# Fitting an antibody to a Pseudonocardiaceae ASCH domain

A loop tyrosine, flanked by a tryptophan and an aspartate, lay where the heavy and light chains of an antibody Fv met their target, an ASCH domain-containing protein from Pseudonocardiaceae. The rest of the site offered lysines, arginines and a loop rich in glycine and proline. All structures and effects described here were predicted by models, and none was checked by experiment.

Target sequence: MSPKSVGTIMKHRHERVVILKTGLRVHGADAVTIARLSTTRPADTVPCVEARTWYDGYWVRLDQVSTVKATELISAWTGPGKLPPEPLASAIARLEAQPDATG

Starting antibody: VH: QVQLVQSGAEVKKPGASVKVSCKASGYTFTQFNINWMRQAPGQGLEWMGWIDPDDGTTKYADKFQGRVTFTLDTSISTAYMELSRLRSDDTAVYYCARLEPFTDALDYWGQGTLVTVSS VL: DVVMTQSPLSLPVTLGQPASISCRSSQSLLDDEGNNYLHWYLQKPGQSPQLLIYKASKRFSGVPDRFSGSGSGTDFTLKISRVEAEDVGVYYCMQSFELPLTFGQGTKLEIK

Here is the predicted structure of the unmutated complex.
Amino acid sequence: MSPKSVGTIMKHRHERVVILKTGLRVHGADAVTIARLSTTRPADTVPCVEARTWYDGYWVRLDQVSTVKATELISAWTGPGKLPPEPLASAIARLEAQPDATG
Amino acid sequence: QVQLVQSGAEVKKPGASVKVSCKASGYTFTQFNINWMRQAPGQGLEWMGWIDPDDGTTKYADKFQGRVTFTLDTSISTAYMELSRLRSDDTAVYYCARLEPFTDALDYWGQGTLVTVSS
Amino acid sequence: DVVMTQSPLSLPVTLGQPASISCRSSQSLLDDEGNNYLHWYLQKPGQSPQLLIYKASKRFSGVPDRFSGSGSGTDFTLKISRVEAEDVGVYYCMQSFELPLTFGQGTKLEIK
């Protein structure tokens, strides 16, 4: 099973997600960091990055980021796609700039 | 300027194979799955499967599993569909189309390739 | 497999008059964010299909505003407010909610 690259759109537990980071391990298994993709613009207080397709928009939810085993991801039901490079780079930069929250 | 340009019409005998090409231009080839459909004369459209140009992963419709193979040459932004053990009821126009990954719409289609299977 | 059923299958229309095409799916095409994975295509004579409407109601780039789509869940409608000669062809609905991708039988629109 080939690992999917950063920027790949996948499904995790019935939600579309984008892979933001690879090369991680969780309990001895390959892991990736994902963020949820939403078709609804989130509230202004929610950290997100707007991504545009050629005729539609969606949001990378930076409040809905997790690190999961790579085997928990499946293709979207018509196959994986890619987040365009510019919103992808923005999402990664903003994720890396986020402080660790203690809750 | 998104374009998908397919190879020309083919005439084949039963039992042969055919390989149809689909050359993409005007976009980043690896960012969109390529889907294959066919349309028998006077009939509707039938989905055959898809290939992900990023890693070569494929999904085939059950009806074609074991007879169809999708491949790529990413250096020339081209997808291929090969159908083997042809029968007369494989006579159809074969289409490639790209899939937009968030809407799951087939937004741009090739011009079609007529494959005629006859004795 | 999701079965897509179109009606009518043949649609003769006088130029300048409205036309309406129905598409029904055997299961809901609605996701949990309110998106309907139902798309409309026109195949003009001798041409490949072209996208008209995506996600039930959104016009694709370059599609005239006389085309509109509506509906949700299992029942969908494509409307043409004033039919023009260039609108002749076969209209297909297609679902992409689950694999395999499936199309309606087609509606042949002709000028009478």
């Amino acid at each position: 099973m080939s690992p999917k690259s950063v920027g790949t759109i996948m499904k995790h537990r019935h939600e579309r997600v984008v892979i933001l980071k690879t090369g991680l391990r969780v309990h001895g298994a390959d892991a990736v960091t994902i963020a949820r993709l939403s078709t609804t613009r989130p509230a202004d207080t929610v950290p997100c990055v707007e991504a545009r397709t050629w005729y539609d928009g969606y949001w990378v939810r930076l409040d809905q980021v997790s690190t999961v085993k790579a085997t928990e991801l499946i293709s979207a039901w018509t196959g994986p796609g890619k987040l365009p490079p510019e919103p992808l780079a923005s999402a990664i930069a903003r994720l890396e700039a986020q402080p660790d929250a203690t809750g | 300027q998104v374009q998908l340009v397919q190879s020309g019409a083919e005439v084949k005998k039963p039992g042969a194979s055919v390989k149809v090409s689909c050359k993409a231009s005007g976009y980043t080839f690896t960012q969109f799955n390529i889907n294959w459909m066919r349309q028998a004369p006077g009939q509707g459209l039938e989905w055959m499967g898809w290939i992900d140009p990023d890693d070569g992963t494929t999904k085939y419709a059950d009806k074609f599993q074991g007879r169809v193979t999708f491949t790529l040459d990413t250096s020339i932004s081209t997808a291929y569909m090969e159908l083997s053990r042809l029968r007369s009821d494989d006579t159809a126009v074969y289409y490639c189309a790209r899939l937009e990954p968030f809407t799951d719409a087939l937004d741009y289609w090739g011009q079609g390739t007529l494959v005629t299977v006859s004795s | 497999d999701v079965v897509m059923t179109q009606s009518p299958l043949s649609l003769p229309v006088t130029l300048g008059q409205p036309a309406s095409i129905s598409c029904r799916s055997s299961q809901s095409l609605l996701d949990d964010e309110g998106n309907n994975y139902l798309h409309w295509y026109l195949q003009k004579p001798g041409q490949s299909p072209q996208l008209l409407i995506y996600k039930a109601s959104k016009r694709f780039s370059g599609v005239p505003d006389r085309f509109s789509g509506s509906g949700s869940g299992t029942d969908f409608t494509l409307k043409i407010s004033r039919v023009e000669a260039e609108d002749v062809g076969v209209y297909y609905c297609m679902q992409s909610f689950e694999l395999p991708l499936t199309f309606g039988q087609g509606t042949k629109l002709e000028i009478k």

Antibody residues carry HC (heavy chain) or LC (light chain), and residues without a prefix belong to the target. Numbering is sequential along each chain and follows no antibody scheme. Each variant was made from, and compared with, the parent sequence, meaning the best design up to that point.

## The rim at Lys82 and Thr39

The first variant was HC p.Asp54Arg + LC p.Asn35Asp. HC Asp54, in CDR-H2, had formed a salt bridge with Lys82, while LC Asn35, in CDR-L1, had hydrogen-bonded to Thr39. The predicted effect was strongly negative, and the complex could not be modelled reliably. An arginine facing a lysine plausibly turned attraction into repulsion, although the light-chain substitution may have contributed.

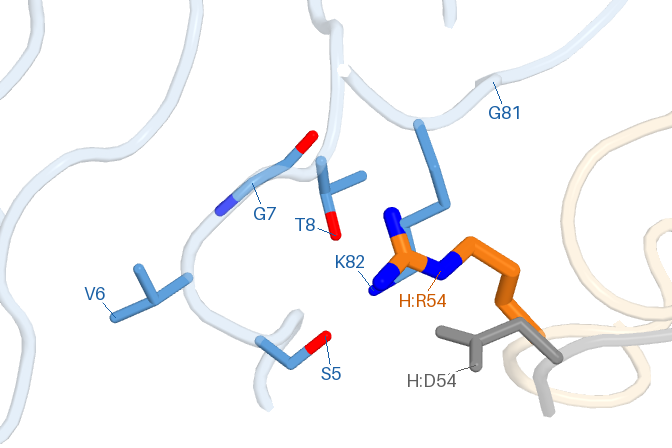
HC p.Asp54Arg laid onto the parent's pose near Ser5 and Lys82, with the old side chain gray, the new one orange and target residues blue. Throughout, dashed lines are the polar contacts of just the one model drawn; a bond that most other predictions lack is treated as absent in the text.

HC p.Thr30Gly + LC p.Ser96Gly removed two small side chains. The threonine, in CDR-H1, had only grazed Lys82, and the serine, in CDR-L3, had brushed Trp77 and Thr78. The predicted effect was essentially neutral, and the parent sequence was kept. The glycines made the same marginal contacts, suggesting that neither hydroxyl group had done much at the interface.

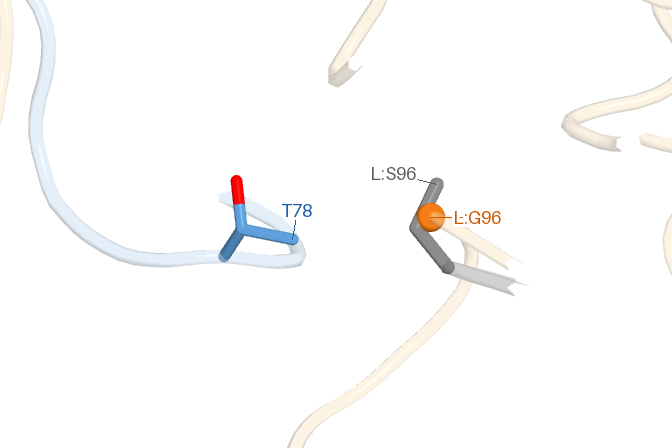
LC p.Ser96Gly beside target Thr78.

LC p.Glu33Asp shortened a CDR-L1 glutamate that had paired with Arg36 and hydrogen-bonded to Ser38 and Thr39, including the latter's backbone. The calculation disfavored it and gave no dependable binding geometry. Aspartate keeps the charge but is one methylene shorter, so it probably could not reach all these partners at once.

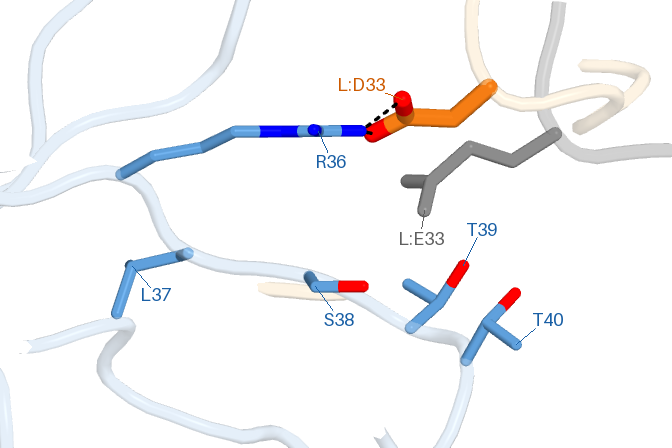
LC p.Glu33Asp with target Arg36, Ser38 and Thr39.

## The Tyr58 surface and the Lys4 edge

In CDR-H3, HC p.Phe102Leu replaced a ring that had rested against Thr53 and Tyr58. The predicted effect was positive, and this variant became the parent sequence. Leucine kept those contacts, reached Ile9, and hydrogen-bonded through its backbone to Arg16 and Tyr58. Elsewhere, HC Gln31 gained a bond to the Leu83 backbone and HC Arg98 met Trp54. A smaller hydrophobic side chain may have let the loop settle closer.

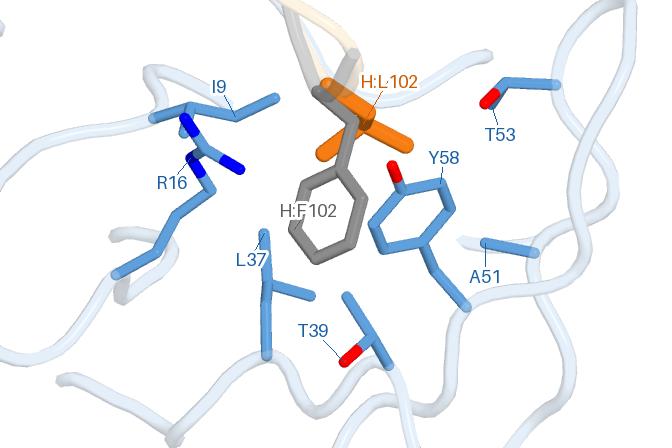
HC p.Phe102Leu among target Ile9, Arg16, Thr53 and Tyr58.

HC p.Asp55Gln + LC p.Asn35Asp altered a CDR-H2 aspartate salt-bridged to Lys4, together with the asparagine that bonded to and lay against Thr39. This pair was disfavored by the calculation. HC Gln55 merely skimmed Pro3 and Ser5, LC Asp35 kept the hydrogen bond without the packing, and HC Val2 lost contact with Trp54. Losing the Lys4 charge pair was a likely cost, though it was not tested alone.

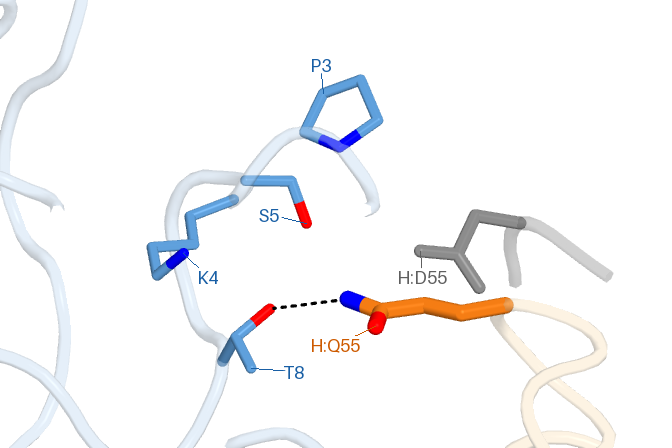
HC p.Asp55Gln near target Pro3, Lys4 and Ser5.

HC p.Leu102Tyr put an aromatic ring where leucine had nestled among Ile9, Thr53 and Tyr58. A large negative effect was predicted, with no trustworthy placement of the antibody. Since leucine had also outperformed phenylalanine, this surface seemed to prefer a compact aliphatic group; tyrosine added both bulk and a hydroxyl that is costly to bury.

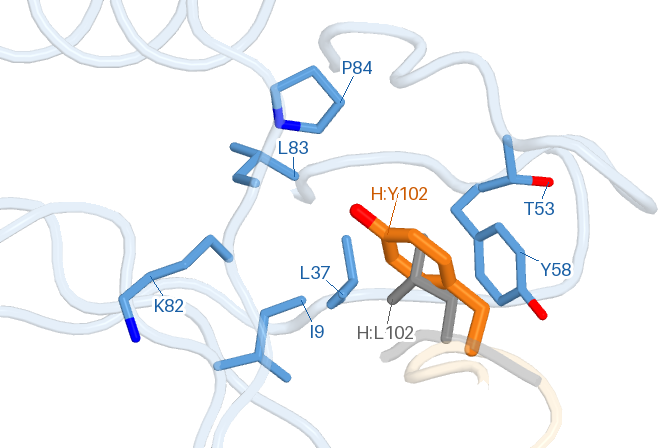
HC p.Leu102Tyr with target Ile9, Leu37, Thr53 and Tyr58.

## The Pro80 loop and the target's arginines

HC p.Asn33Phe + LC p.Tyr37Asp changed the first CDR of each chain. In the parent sequence, HC Asn33 had hydrogen-bonded to the Pro80 backbone and LC Tyr37 to Arg16. The variant was strongly disfavored by the calculation, and its contacts could not be assigned with confidence. Phenylalanine may have crowded the target backbone, or aspartate may have fallen short of Arg16.

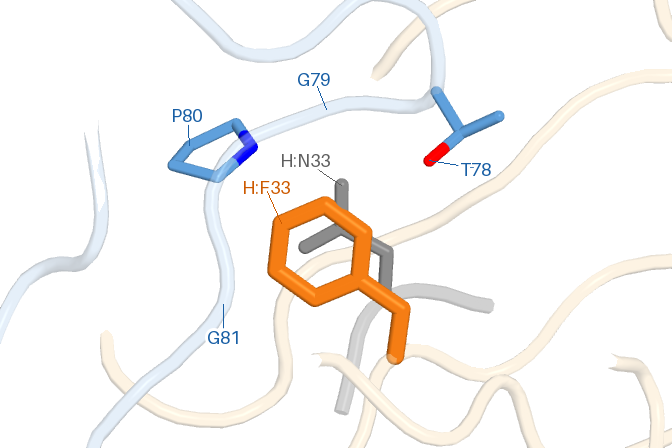
HC p.Asn33Phe beside the target loop from Thr78 to Gly81.

With LC p.Glu33Asn, an amide replaced the carboxylate that had engaged Arg36, Ser38 and the Thr39 backbone. The predicted effect was strongly negative, and the binding mode was left uncertain. Asparagine gives up charge as well as length, which could explain a heavier penalty than aspartate had drawn against its own parent.

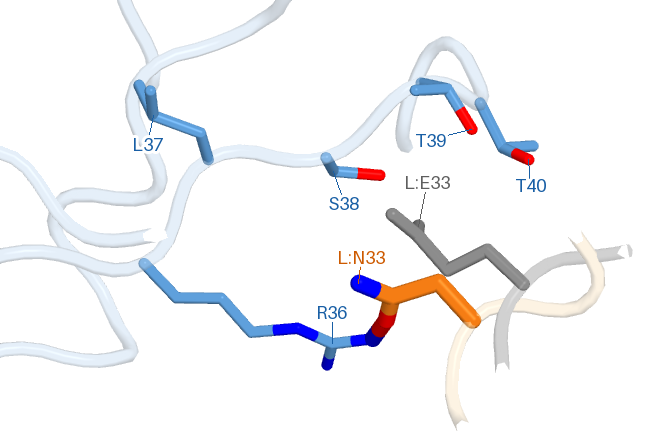
LC p.Glu33Asn facing target Arg36, Ser38 and Thr39.

HC p.Asn33Ser trimmed the side chain that had bonded to the Pro80 backbone. The calculation favored it, and it was carried forward. Serine made only light contact with Thr78, Gly79 and Pro80, but HC Asp52 now leaned against Pro80. Room for the target loop apparently mattered more than the asparagine's hydrogen bond, a reading consistent with the phenylalanine variant.

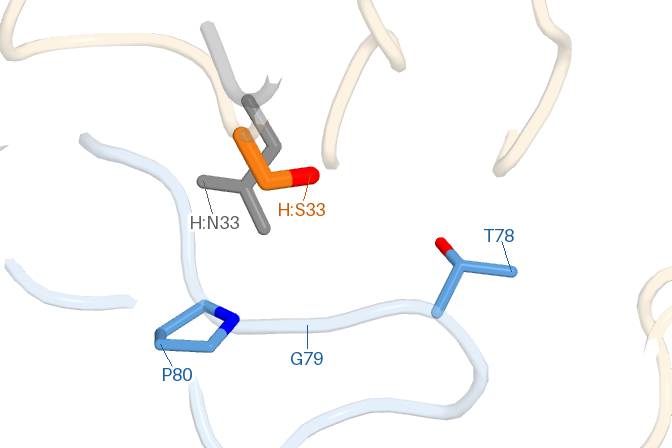
HC p.Asn33Ser next to target Thr78, Gly79 and Pro80.

## CDR-H1 along Lys82

HC p.Gln31Val + LC p.Tyr37Asp replaced a glutamine that had lain along Lys82, bonded to it backbone to backbone, and the tyrosine that had bonded to Arg16. The calculation strongly disfavored the combination. HC Val31 scarcely reached Gly81 and Lys82, and LC Asp37 found no lasting partner. HC Thr103 gained a bond to Tyr55, but HC Asp52, HC Asp55 and HC Thr57 lost interactions with Lys4. Either substitution could have shifted the antibody's seating.

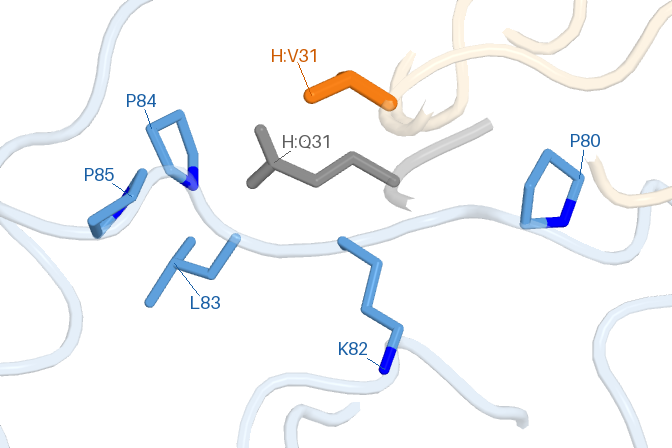
HC p.Gln31Val near target Lys82, Leu83 and Pro84.

The same glutamine changed in HC p.Gln31Ala + HC p.Arg98Ile, along with a CDR-H3 arginine in faint contact with Tyr55. Here the predicted effect was large and negative. HC Ile98 settled against Trp54, but HC Ala31 only brushed Gly81 and Lys82, and hydrogen bonds from HC Asp54 to Ser5 and from the HC Pro101 backbone to Arg16 disappeared. Both replacements of HC Gln31 hinted that its length helped to hold Lys82, although neither was tested alone.

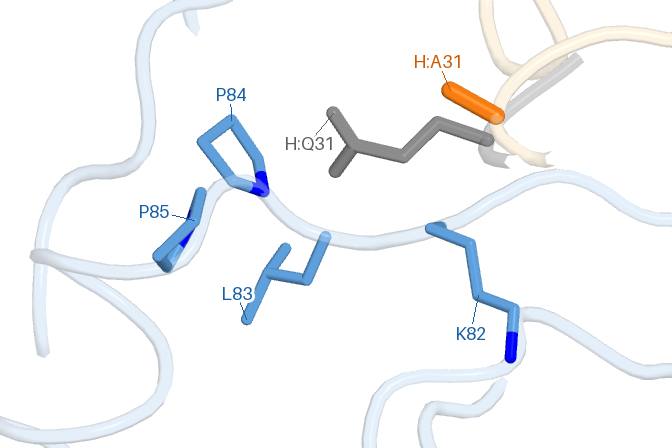
HC p.Gln31Ala beside target residues Lys82 to Pro85.

## The charges around Arg36 and Lys4

LC p.Glu33Asn + LC p.Glu98Gln neutralized two glutamates, the first engaged with Arg36, Ser38 and Thr39, the second in CDR-L3 without a stable target contact. This variant was heavily disfavored by the calculation. LC Asn33 retained only glancing contact with Arg36 and Thr39, and LC Gln98 stayed unengaged. A close approach of like charges between LC Asp32 and Glu15 was relieved, but the lost polar network probably dominated, given the earlier result for asparagine alone.

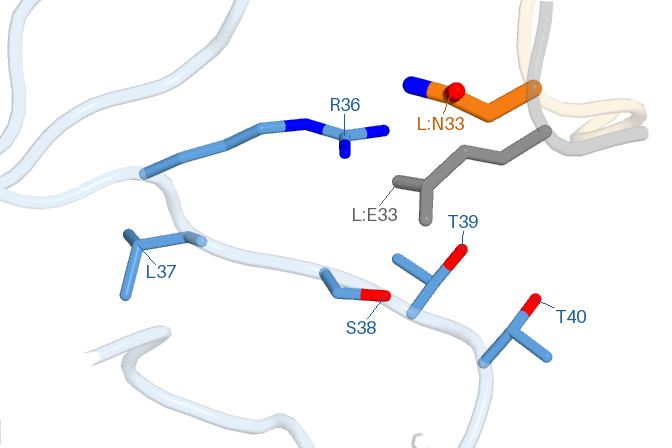
LC p.Glu33Asn alongside target residues Arg36 to Thr40.

In HC p.Asp52Thr + LC p.Glu33Leu, the CDR-H2 aspartate had paired with Lys4 and touched Pro80, while the glutamate had held Arg36, Ser38 and Thr39. The predicted effect was sharply negative, and no convincing complex emerged. Removing a charge partner from each chain was the likely cause, with the share of each unknown.

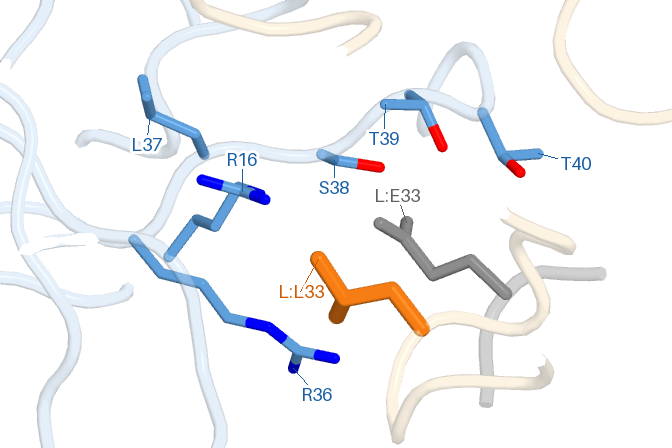
LC p.Glu33Leu with target Arg16, Arg36, Ser38 and Thr39.

HC p.Thr57Asp + LC p.Leu99Asp replaced a CDR-H2 threonine hydrogen-bonded to Lys4 and a CDR-L3 leucine lying against Trp77 and Thr78. Favored by the calculation, the pair entered the parent sequence. HC Asp57 formed a salt bridge with Lys4 and lay close against it, while LC Asp99 kept contact with Trp77. A further acid near the lysine offered the simplest explanation, though the two substitutions were not separated.

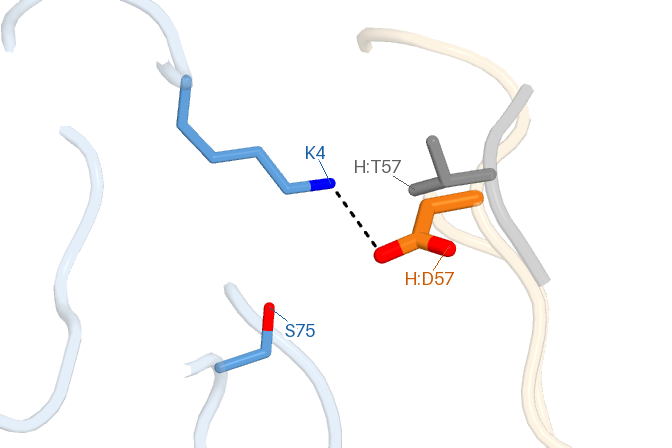
HC p.Thr57Asp near target Lys4 and Ser75.

## Trp54 and Thr78

HC p.Thr103Ser + LC p.Leu101Ile made conservative changes in the third CDR of each chain. The threonine had hovered at the edge of Tyr55, Asp56 and Tyr58, and the leucine at the edge of Trp77 and Thr78. The predicted effect was positive, and both substitutions were retained. LC Ile101 now fitted against Trp77 and Thr78, while HC Ser103, HC Glu100, HC Asp107 and LC Tyr54 gathered around the target's Trp54. Closer packing at the tryptophans may have outweighed a lost bond from LC Glu33 to the Thr40 backbone.

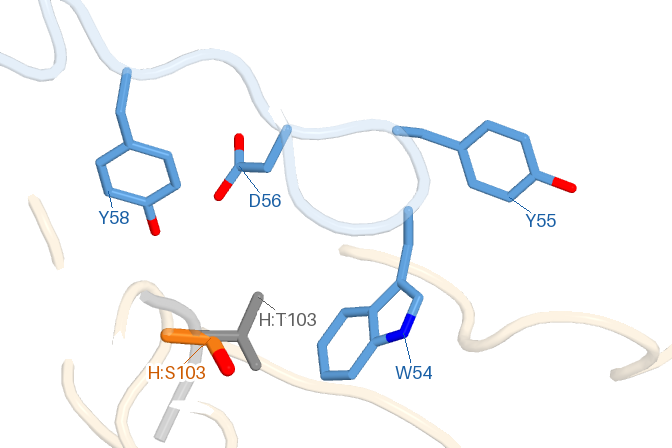
HC p.Thr103Ser with target Trp54, Tyr55, Asp56 and Tyr58.

Within CDR-H3, HC p.Leu99Val + HC p.Asp107Gly reduced a leucine that had contacted Thr78 and Gly79 and an aspartate that had contacted Trp54. The calculation favored this variant, making it the parent sequence. HC Val99 still met Thr78, whereas HC Gly107 made no persistent contact and HC Glu100 let go of Thr53 and Trp54. In exchange, HC Phe32 met Trp54, HC Leu102 met Arg16, and HC Ser33 bonded to Pro80 backbone to backbone. The substituted residues' own contacts did not explain the gain; smaller side chains perhaps allowed neighboring loops to reseat.

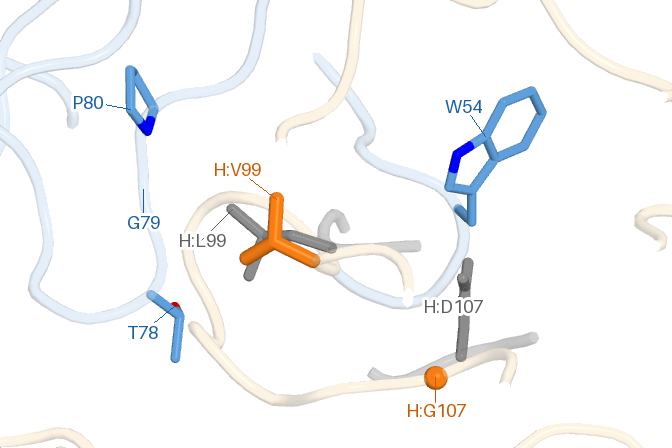
HC p.Leu99Val + HC p.Asp107Gly with target Trp54, Thr78, Gly79 and Pro80.

HC p.Phe32Asp + LC p.Glu33Asp exchanged the CDR-H1 ring against Trp54 and the glutamate serving Arg36, Ser38 and Thr39. The predicted effect was negative. HC Asp32 hydrogen-bonded to Trp54, and LC Asp33 kept the Arg36 salt bridge but lost Ser38 and Thr39. HC Arg98 and HC Glu100 gained contacts, while HC Leu106 parted from Thr78 and HC Tyr108 from Tyr55. The pattern supported the idea that charge could not replace reach at LC position 33, although losing the ring may also have mattered.

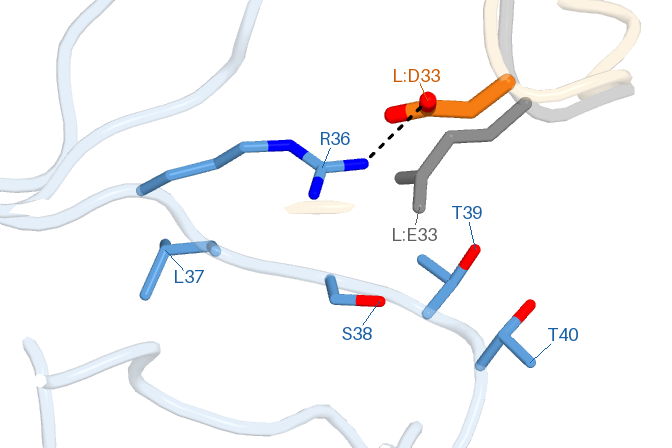
LC p.Glu33Asp beside target residues Arg36 to Thr40.

## The whole interface

The best design overall carried HC p.Asn33Ser + HC p.Thr57Asp + HC p.Leu99Val + HC p.Phe102Leu + HC p.Thr103Ser + HC p.Asp107Gly + LC p.Leu99Asp + LC p.Leu101Ile. The calculation strongly favored it over the starting antibody, and its interface was predicted with confidence.

Final antibody: VH: QVQLVQSGAEVKKPGASVKVSCKASGYTFTQFSINWMRQAPGQGLEWMGWIDPDDGDTKYADKFQGRVTFTLDTSISTAYMELSRLRSDDTAVYYCARVEPLSDALGYWGQGTLVTVSS VL: DVVMTQSPLSLPVTLGQPASISCRSSQSLLDDEGNNYLHWYLQKPGQSPQLLIYKASKRFSGVPDRFSGSGSGTDFTLKISRVEAEDVGVYYCMQSFEDPITFGQGTKLEIK

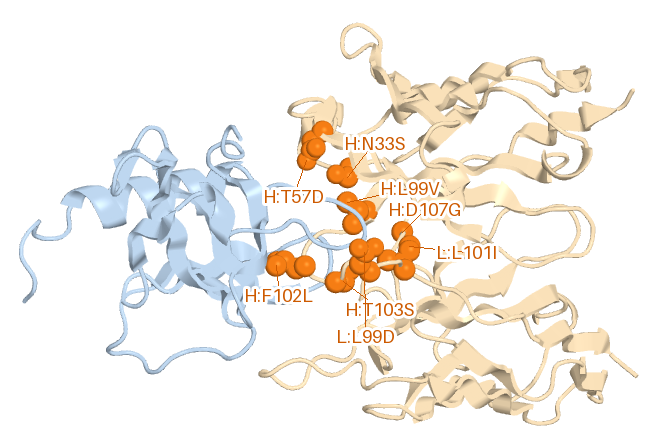
The final complex, with the target pale blue, the antibody pale orange and side chains that differ from the start as orange spheres.

The predictions favored acids placed against the target's basic residues. The clearest case was glutamate at LC position 33, long enough to engage Arg36, Ser38 and Thr39 together. In the final model, HC Asp52, HC Asp55 and HC Asp57 surrounded Lys4, HC Asp54 paired with Lys82, and HC Asp104 paired with Arg16. The charges were reversed at the target's Asp56, held by LC Lys55 and LC Lys58, while LC Tyr54, LC Phe60 and HC Tyr108 supplied aromatic partners for Tyr55. These partners of Asp56 and Tyr55, like HC Asp104, were never varied.

Where the surfaces met closely, the predictions favored modest size. Single substitutions supported leucine at HC position 102, against Ile9 and Tyr58, and serine at HC position 33, beside Pro80. Paired substitutions gave less direct support to valine at HC position 99 and isoleucine at LC position 101 near Thr78, and to keeping HC Gln31 along Lys82. By the same predictions, the changes to avoid were aromatic bulk at HC position 102 and probably HC position 33, removal or reversal of the CDR-H2 charges, and shortening or neutralizing LC Glu33.